# Fitting a minibinder to pyruvate formate lyase-activating enzyme

This site poses a mixed chemical problem. A greasy, leucine-rich patch lies among charged side chains, beside a strand whose backbone offers hydrogen bonds. A binder must cover the patch without stranding polar groups away from water.

The target is pyruvate formate lyase-activating enzyme from Enterobacteriaceae: MCCVIFVKHRCLLKVLPSAAERRPRNYRLLVALFTAIKADPQLQRLTCLVDSNGQLSETGWQKLLPVCDGVMLDLKAWKSECHHRLTGRDNTHIKHSIRFLAARGKLAELRLLVIPGQVDYAAHIDSLAAFITSLGEVPVRLNAFHAHGVYGEAKAWPGATPQEVERLADGLRARGVAKLILPALYL

The starting binder has 64 residues, forming two helices and a strand: DDDELEKQIVKIVKKARKKIQKKAKKNGGKISKEELKELFKEFKKDLNKVFKKMGIDVEVEIFA

The two are predicted to dock like this:
């Protein structure tokens, strides 16, 4: 008897930061890929995830989500001004995408990057926690900034300590955020 | 043009399936994690080549 053993896998698609993410060609090919994977007897066990900058239109999300198992999004700062300073983009559309995906059970992970002195999560912890809890039981991953392999001005920025990440985690947890995923900060 | 790209994606998926089936048949119906990881590495490479060739800002990652 022949037995094929598959380890659980996922197909992660990174959408690069550009206006091209909104083009019909981009999400049409993603839909074609995920459709083909889910229809294939050997590949249908792959979990199809999208790691996105959140710029896809609502129409684009509606076409993708039927064949997508989940989307991972970053909220790089709470205030749009801070987010624009760090990324070159405001966060109004990303916040909408986060809510849109969460309401449909398709937000696989919300990610926050702790950058000491640069991000405004702590200054707006009440609003941030209220936003997160409004999404339901979405996993929230906290990542620690490290300057290694980073470009530009951020090369000079200090790395996040375990205490700084834990402080944000404690603040969110105290305000009802249930599913936090922390980095392994030992060594 | 878009229909042709969609056909290329379908062909790449079928190619990966056939390679998995072929490897399993040679191994008495089993395929190891390491073998599957190598086959998925080729699958990832083929997909990313199509997306890059067409100027599409997507990078495929596959985790074994």
């Amino acid at each position: 008897m022949c037995c094929v053993i598959f380890v659980k896998h996922r197909c992660l698609l990174k959408v690069l930061p550009s206006a091209a993410e909104r083009r019909p060609r981009n999400y049409r090919l993603l839909v074609a890929l995920f459709t083909a994977i889910k229809a294939d007897p050997q590949l249908q066990r792959l979990t199809c995830l999208v790691d996105s900058n959140g710029q896809l239109s609502e129409t684009g999300w509606q076409k993708l989500l039927p064949v997508c198992d989940g989307v991972m999004l970053d909220l790089k700062a709470w205030k749009s001004e801070c987010h624009h300073r760090l990324t070159g983009r405001d966060n109004t559309h990303i916040k909408h995408s986060i809510r849109f995906l969460a309401a449909r059970g398709k937000l696989a992970e919300l990610r926050l990057l702790v950058i000491p002195g640069q991000v405004d999560y702590a200054a707006h912890i009440d609003s941030l926690a209220a936003f997160i809890t409004s999404l339901g039981e979405v996993p929230v991953r906290l990542n620690a900034f490290h300057a290694h392999g980073v470009y530009g001005e951020a090369k000079a920025w200090p790395g996040a300590t375990p205490q700084e990440v834990e402080r944000l985690a404690d603040g969110l947890r105290a305000r009802g955020v249930a599913k936090l995923i922390l980095p392994a900060l030992y060594l | 043009d878009d229909d042709e790209l969609e056909k290329q994606i379908v062909k790449i998926v079928k190619k990966a399936r056939k390679k998995i089936q072929k490897k399993a048949k040679k191994n008495g119906g089993k395929i190891s994690k390491e073998e599957l990881k190598e086959l998925f590495k080729e699958f990832k490479k083929d997909l990313n080549k199509v997306f890059k060739k067409m100027g599409i800002d997507v990078e495929v990652e596959i985790f074994a």

Nothing here is measured in a lab: every structure and outcome is a computed prediction. Each candidate makes a pair of edits to the binder and is compared with the current lead, initially the starting design.

## The polar rim and neighboring strand

Q: Should I worry that threonine in place of Asp2, with glutamine in place of Leu36, might wreck binding?

A: No, predicted binding is about the same, and the current lead stays. Thr2 gives up salt bridges to the target's Arg25 and Arg28 and simply rests against Arg28. Gln36 hydrogen-bonds to the target's His9, where leucine has no steady partner. The loss and gain may cancel.

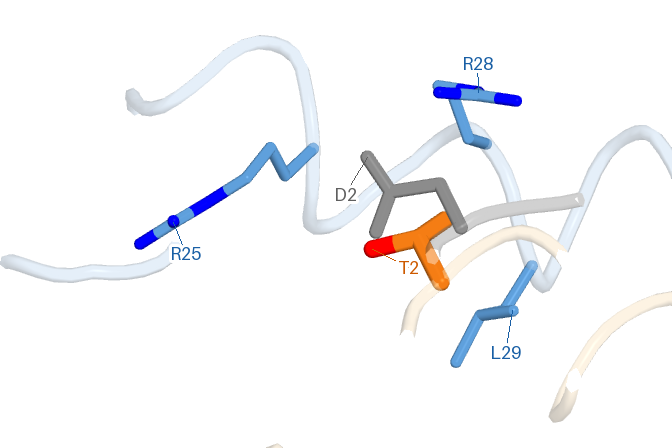
Threonine in place of Asp2 near the target's Arg25, Arg28 and Leu29, with the old side chain gray, the new one orange and target residues blue. Only one of the repeated predictions is pictured each time, with dashes for its possible hydrogen bonds; only those that persist from model to model count as bonds in the text.

Q: Is serine in place of Arg17, with alanine in place of Val60, likely to make the binder stickier?

A: Yes, it is predicted to be stickier, and both edits enter the current lead. Ser17 replaces a salt bridge to the target's Asp40 with a hydrogen bond and still meets its Gln42. Position 60 only grazes the target, before and after. The binder shifts, so smaller side chains may allow a better seating, though neither edit is tested alone.

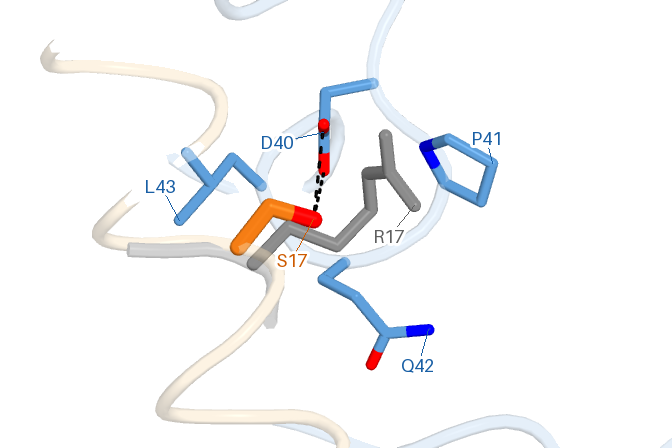
Serine in place of Arg17, beside the target's Asp40, Gln42 and Leu43.

Q: Might a candidate with asparagine in place of Leu36 and glutamine in place of Phe63 bind more poorly?

A: No, binding should be similar, so neither edit is kept. Asn36 loosens leucine's contact with the target's His9. Gln63 lies against the target's Arg10, as phenylalanine does, adding a hydrogen bond to it and a backbone bond to Lys8. Both positions seem to tolerate neutral polar groups.

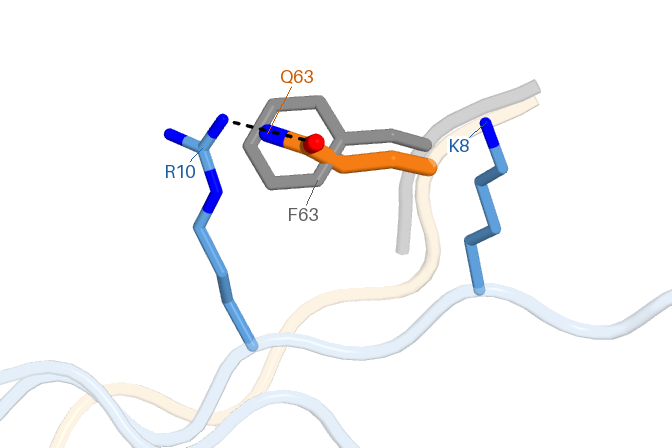
Glutamine in place of Phe63, with the target's Lys8 and Arg10.

## The target's helix and adjoining loop

Q: If we put isoleucine in place of Leu5 and threonine in place of Ala60, do we lose affinity?

A: No, predicted affinity holds, and the current lead is unchanged. Isoleucine covers the target's Leu29 as its isomer leucine does, while position 60 remains at the fringe of the interface.

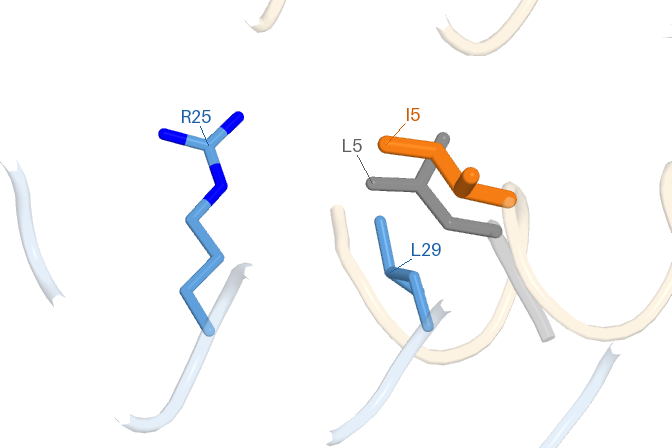
Isoleucine in place of Leu5, near the target's Arg25 and Leu29.

Q: Is there reason to fear for binding with glutamine in place of Ser17 and methionine in place of Phe40?

A: Yes, binding is predicted to worsen sharply. Gln17 still reaches the target's Asp40 and Gln42 but loses serine's hydrogen bond. Met40 abandons phenylalanine's contact with the target's Leu46 and only brushes Leu43. Either the missing bond or the thinner nonpolar cover could be responsible.

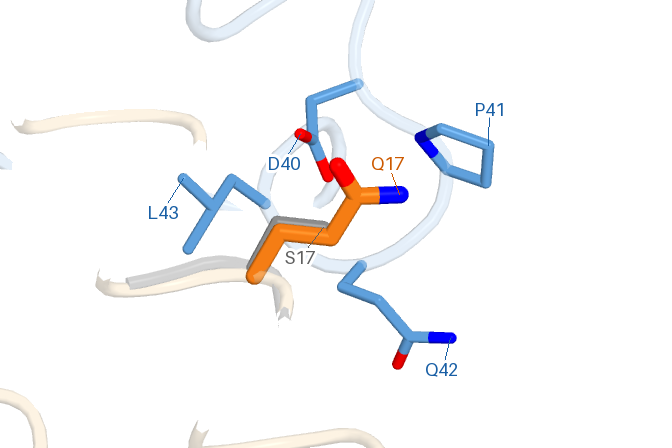
Glutamine in place of Ser17, beside the target's Asp40, Gln42 and Leu43.

Q: Are serine in place of Asp3 and phenylalanine in place of Leu47 likely to tighten the grip?

A: No, the predicted grip is far weaker. Ser3 loses only a faint contact with the target's Arg28. Phe47 meets the target's Leu33, as leucine does, but the binder's Leu5 leaves the target's Leu29. The ring may be too bulky here, although the contacts hardly explain so large a drop.

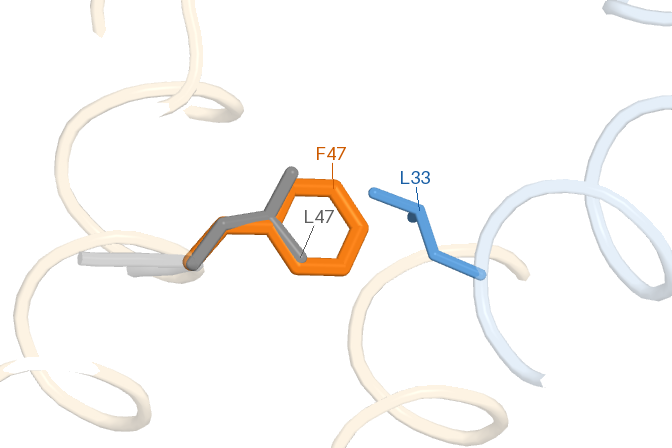
Phenylalanine in place of Leu47, against the target's Leu33.

Q: Would poorer binding be expected from methionine in place of Leu36 and valine in place of Leu47?

A: No, similar binding is expected, and the current lead stands. Position 36 switches from the target's His9 to its Phe6. Val47 preserves the contact with the target's Leu33, suggesting that a smaller branched side chain suffices.

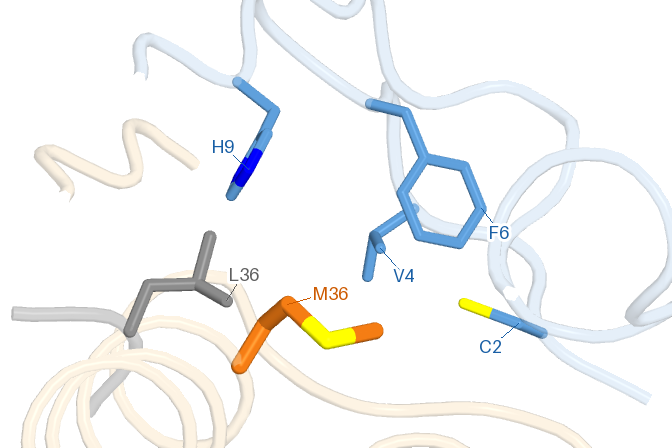
Methionine in place of Leu36, near the target's Val4, Phe6 and His9.

Q: Do alanine in place of Val13 and isoleucine in place of Val58 cost affinity?

A: No, predicted affinity rises, and this candidate becomes the current lead. Ala13 gives up valine's close fit against the target's Ala36 and Ile37. Ile58 keeps the target's Leu13 and also reaches Leu30. The binder's Asp3 regains a salt bridge to the target's Arg28. Trimming one side chain while extending another may match the surface better.

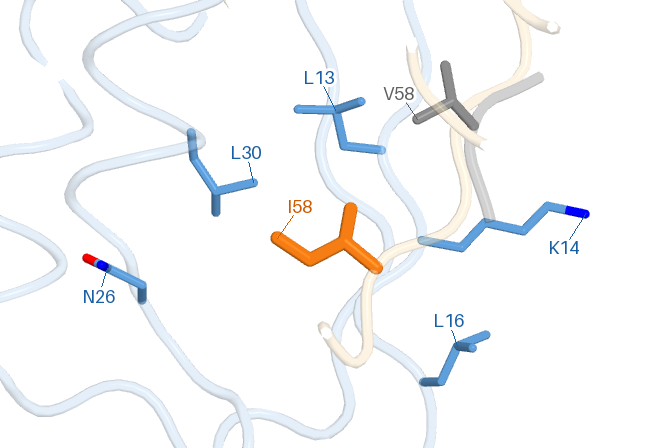
Isoleucine in place of Val58 near the target's Leu13 and Leu30, with the old binder laid onto the new pose.

## The ends of the binder's strand

Q: Should I worry about alanine in place of Ile56 together with arginine in place of Phe63?

A: Yes, binding is predicted to worsen. Ala56 loses isoleucine's contacts with the target's Arg25 and Leu29. Arg63 still touches the target's Arg10 but loses the backbone hydrogen bond to it and the contact with Leu12. The binder shifts, perhaps partly because like charges repel.

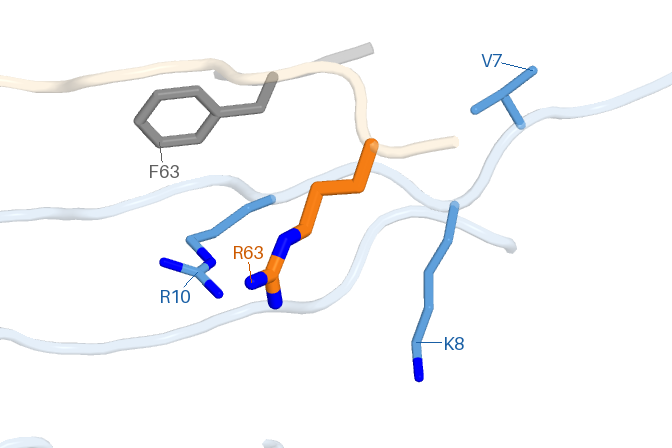
Arginine in place of Phe63 near the target's Lys8 and Arg10, with the old binder overlaid on the new pose.

Q: Is aspartate in place of Leu5, with arginine in place of Phe63, likely to be stickier?

A: No, it is predicted to be less sticky. Asp5 sets a charge against the target's greasy Leu29, formerly covered by leucine. Arg63 again loses the backbone bond, only skimming the target's Lys8 and Arg10 as the binder moves. The repeat casts suspicion on arginine without isolating it.

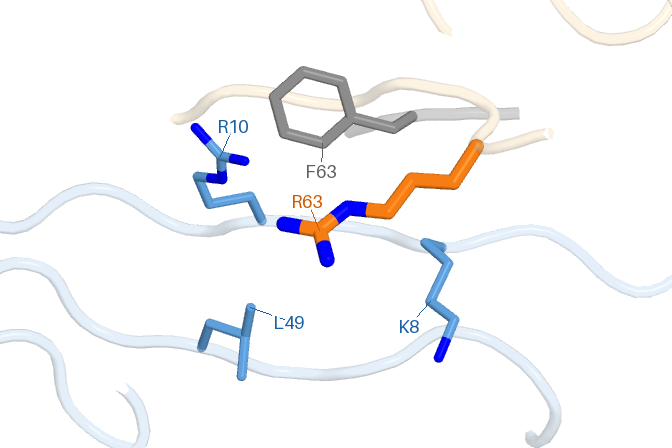
Arginine in place of Phe63 beside the target's Lys8 and Arg10, with the old binder superimposed on the new pose.

## The leucine patch and its borders

Q: Might isoleucine in place of Ala13, with valine in place of Phe43, bind more poorly?

A: Yes, poorer binding is expected. Ile13 presses on the target's Leu33, Ala36 and Ile37, where alanine makes only light contact. Val43 loses phenylalanine's hold on the target's Leu33 and Leu43, and the binder shifts. Added bulk on one helix apparently cannot replace the ring on the other.

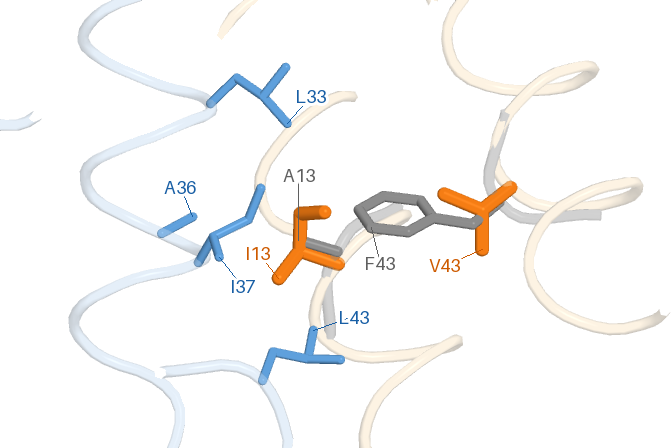
Isoleucine in place of Ala13 and valine in place of Phe43 near the target's Leu33, Ala36, Ile37 and Leu43, with the old binder laid onto the new pose.

Q: With phenylalanine in place of Glu6 and glutamate in place of Asp57, do we lose affinity?

A: Yes, predicted affinity falls. Phe6 lies against the target's Arg28 and Leu29 but cannot form glutamate's salt bridge. Glu57 keeps the backbone bond to the target's Leu16 and adds contact there. The binder shifts and its Asp3 also loses Arg28, so leaving that target charge unpaired may contribute.

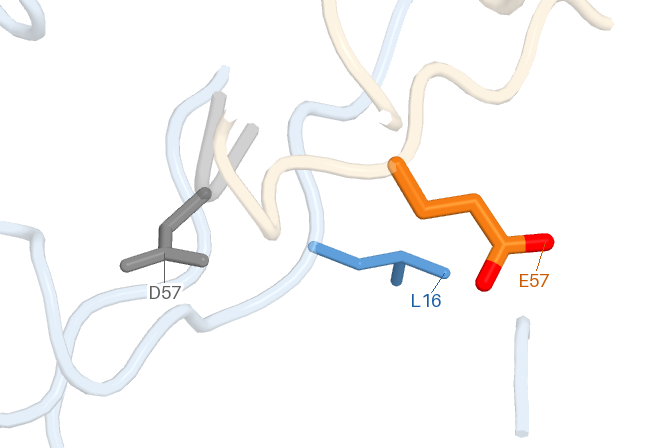
Glutamate in place of Asp57 at the target's Leu16, with the old binder overlaid on the new pose.

Q: Could glutamate in place of Leu36 and glutamine in place of Phe51 wreck binding?

A: Yes, predicted binding is far worse. Glu36 turns a simple contact with the target's Arg45 into a salt bridge and hydrogen-bonds to His9. Gln51, however, puts a polar amide against the target's Leu29, which phenylalanine only grazes. Losing that ring may disturb the binder's own core, and its Asp3 also parts from the target's Arg28.

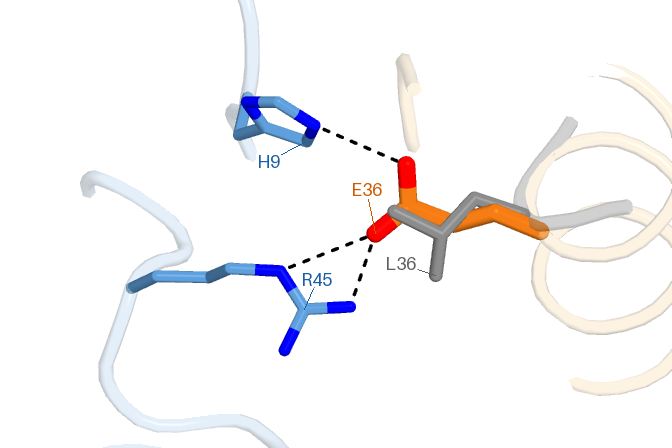
Glutamate in place of Leu36, with the target's His9 and Arg45.

Q: Should glutamate in place of Leu47 and leucine in place of Ala64 make a stickier binder?

A: No, the prediction is far weaker, with no reliable placement of the binder and so no new contacts to read. In the current lead, Ala64 only brushes the target's Lys8 and His9, while Leu47 covers its Leu33. Burying a charge there is the likelier problem.

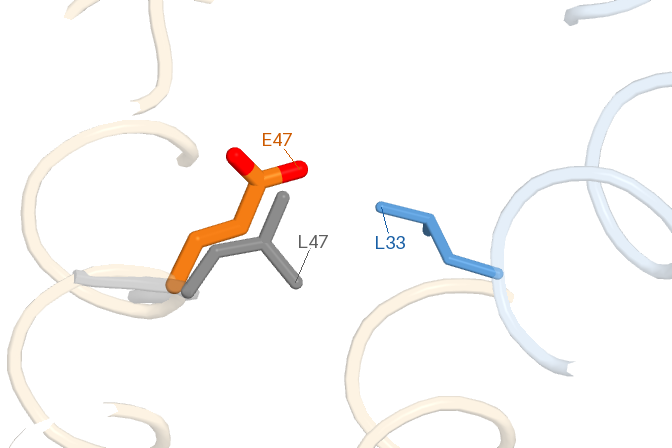
Glutamate in place of Leu47 near the target's Leu33, with the candidate laid onto the current lead's pose.

Q: Might alanine in place of Glu6 and serine in place of Phe63 weaken binding?

A: No, binding should be similar, and the current lead stays. Ala6 gives up the salt bridge to the target's Arg28. Ser63 sheds the ring's contacts with the target's Arg10 and Leu12 but keeps the backbone bond to Arg10. Neither original side chain seems essential.

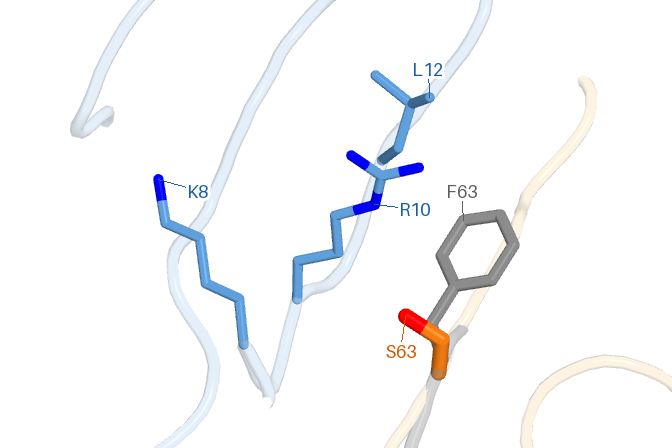
Serine in place of Phe63, near the target's Lys8, Arg10 and Leu12.

Q: If we put methionine in place of Ile9 and tyrosine in place of Leu47, does affinity drop?

A: Yes, predicted affinity drops steeply. Both positions still contact the target's Leu33, and Tyr47 also reaches its Ile5. Yet the binder shifts, and its Ile56 leaves the target's Leu29. As with phenylalanine, a ring at position 47 may crowd the interface.

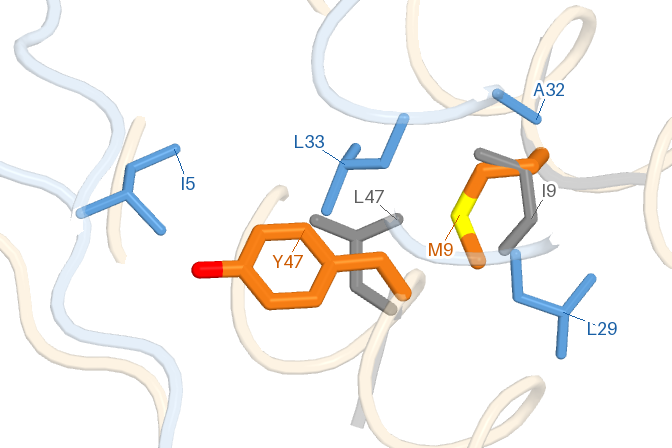
Methionine in place of Ile9 and tyrosine in place of Leu47 near the target's Ile5 and Leu33, with the old binder superimposed on the new pose.

Q: Should methionine in place of Leu47 and aspartate in place of Glu59 worry me?

A: Yes, binding is predicted to suffer. Met47 retains the target's Leu33, but position 59 moves its backbone bond from the target's Lys14 to Leu12, suggesting that the strand slips. The shifted binder also loses the contact between its Phe43 and the target's Leu33. Either edit could drive the movement.

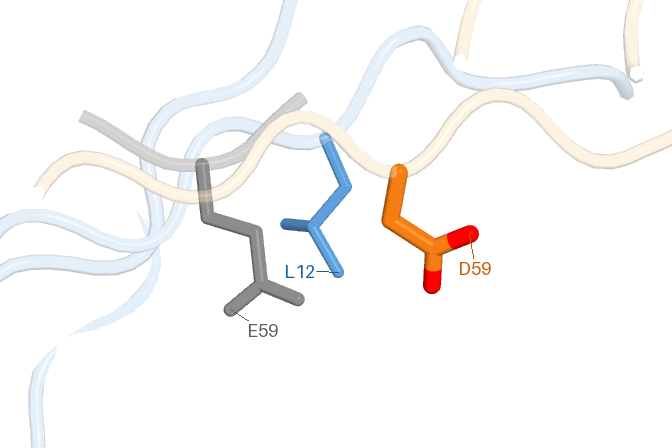
Aspartate in place of Glu59 at the target's Leu12, with the old binder laid onto the new pose.

Q: Are tyrosine in place of Ile20 and alanine in place of Gly55 likely to add stickiness?

A: No, the candidate is predicted to be far less sticky. Tyr20 keeps the target's Gln42 and hydrogen-bonds to its Arg45, which the binder's Leu36 now leaves. Position 55 stays marginal, grazing the target's Arg23 instead of Arg25. The contacts explain little; the loop may need glycine's flexibility.

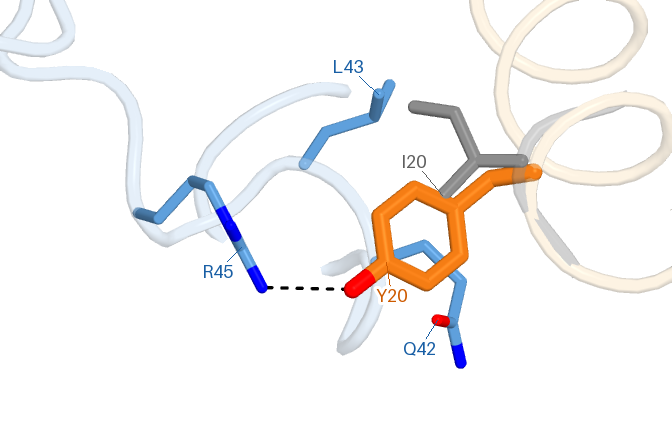
Tyrosine in place of Ile20, near the target's Gln42, Leu43 and Arg45.

## What the target wants

The best design carries Ala13, Ser17, Ile58 and Ala60. It is predicted to bind better than the start, with a confidently modelled interface.

Its sequence is: DDDELEKQIVKIAKKASKKIQKKAKKNGGKISKEELKELFKEFKKDLNKVFKKMGIDIEAEIFA

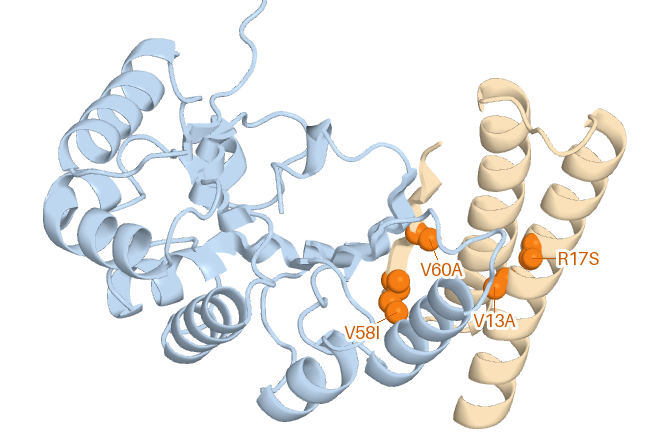
The final complex, with the target pale blue, the binder pale orange and side chains that differ from the start shown as orange spheres.

Because the edits come in pairs, preferences at single positions are inferences. The predictions favor nonpolar cover for the target's leucines: binder Leu5 and Ile56 on Leu29, Ile58 on Leu13 and Leu30, Phe40 on Leu46, and Ile9, Phe43 and Leu47 on Leu33. Binder position 47 does best with leucine or valine, and position 13 with a small side chain.

At the rim, they favor a short hydrogen-bond donor at binder position 17, facing the target's Asp40. Binder acids pair with the target's Arg28, though Glu6 is replaceable. Along the strand, binder residues 57, 59, 61 and 63 make backbone bonds to the target's Leu16, Lys14, Leu12 and Arg10, a pairing worth preserving.

The predictions disfavor rings at binder position 47, charges against the leucine patch, arginine at 63, and giving up the binder's Phe40, Phe43, Phe51 or Gly55. An added salt bridge or hydrogen bond does not by itself ensure better predicted binding.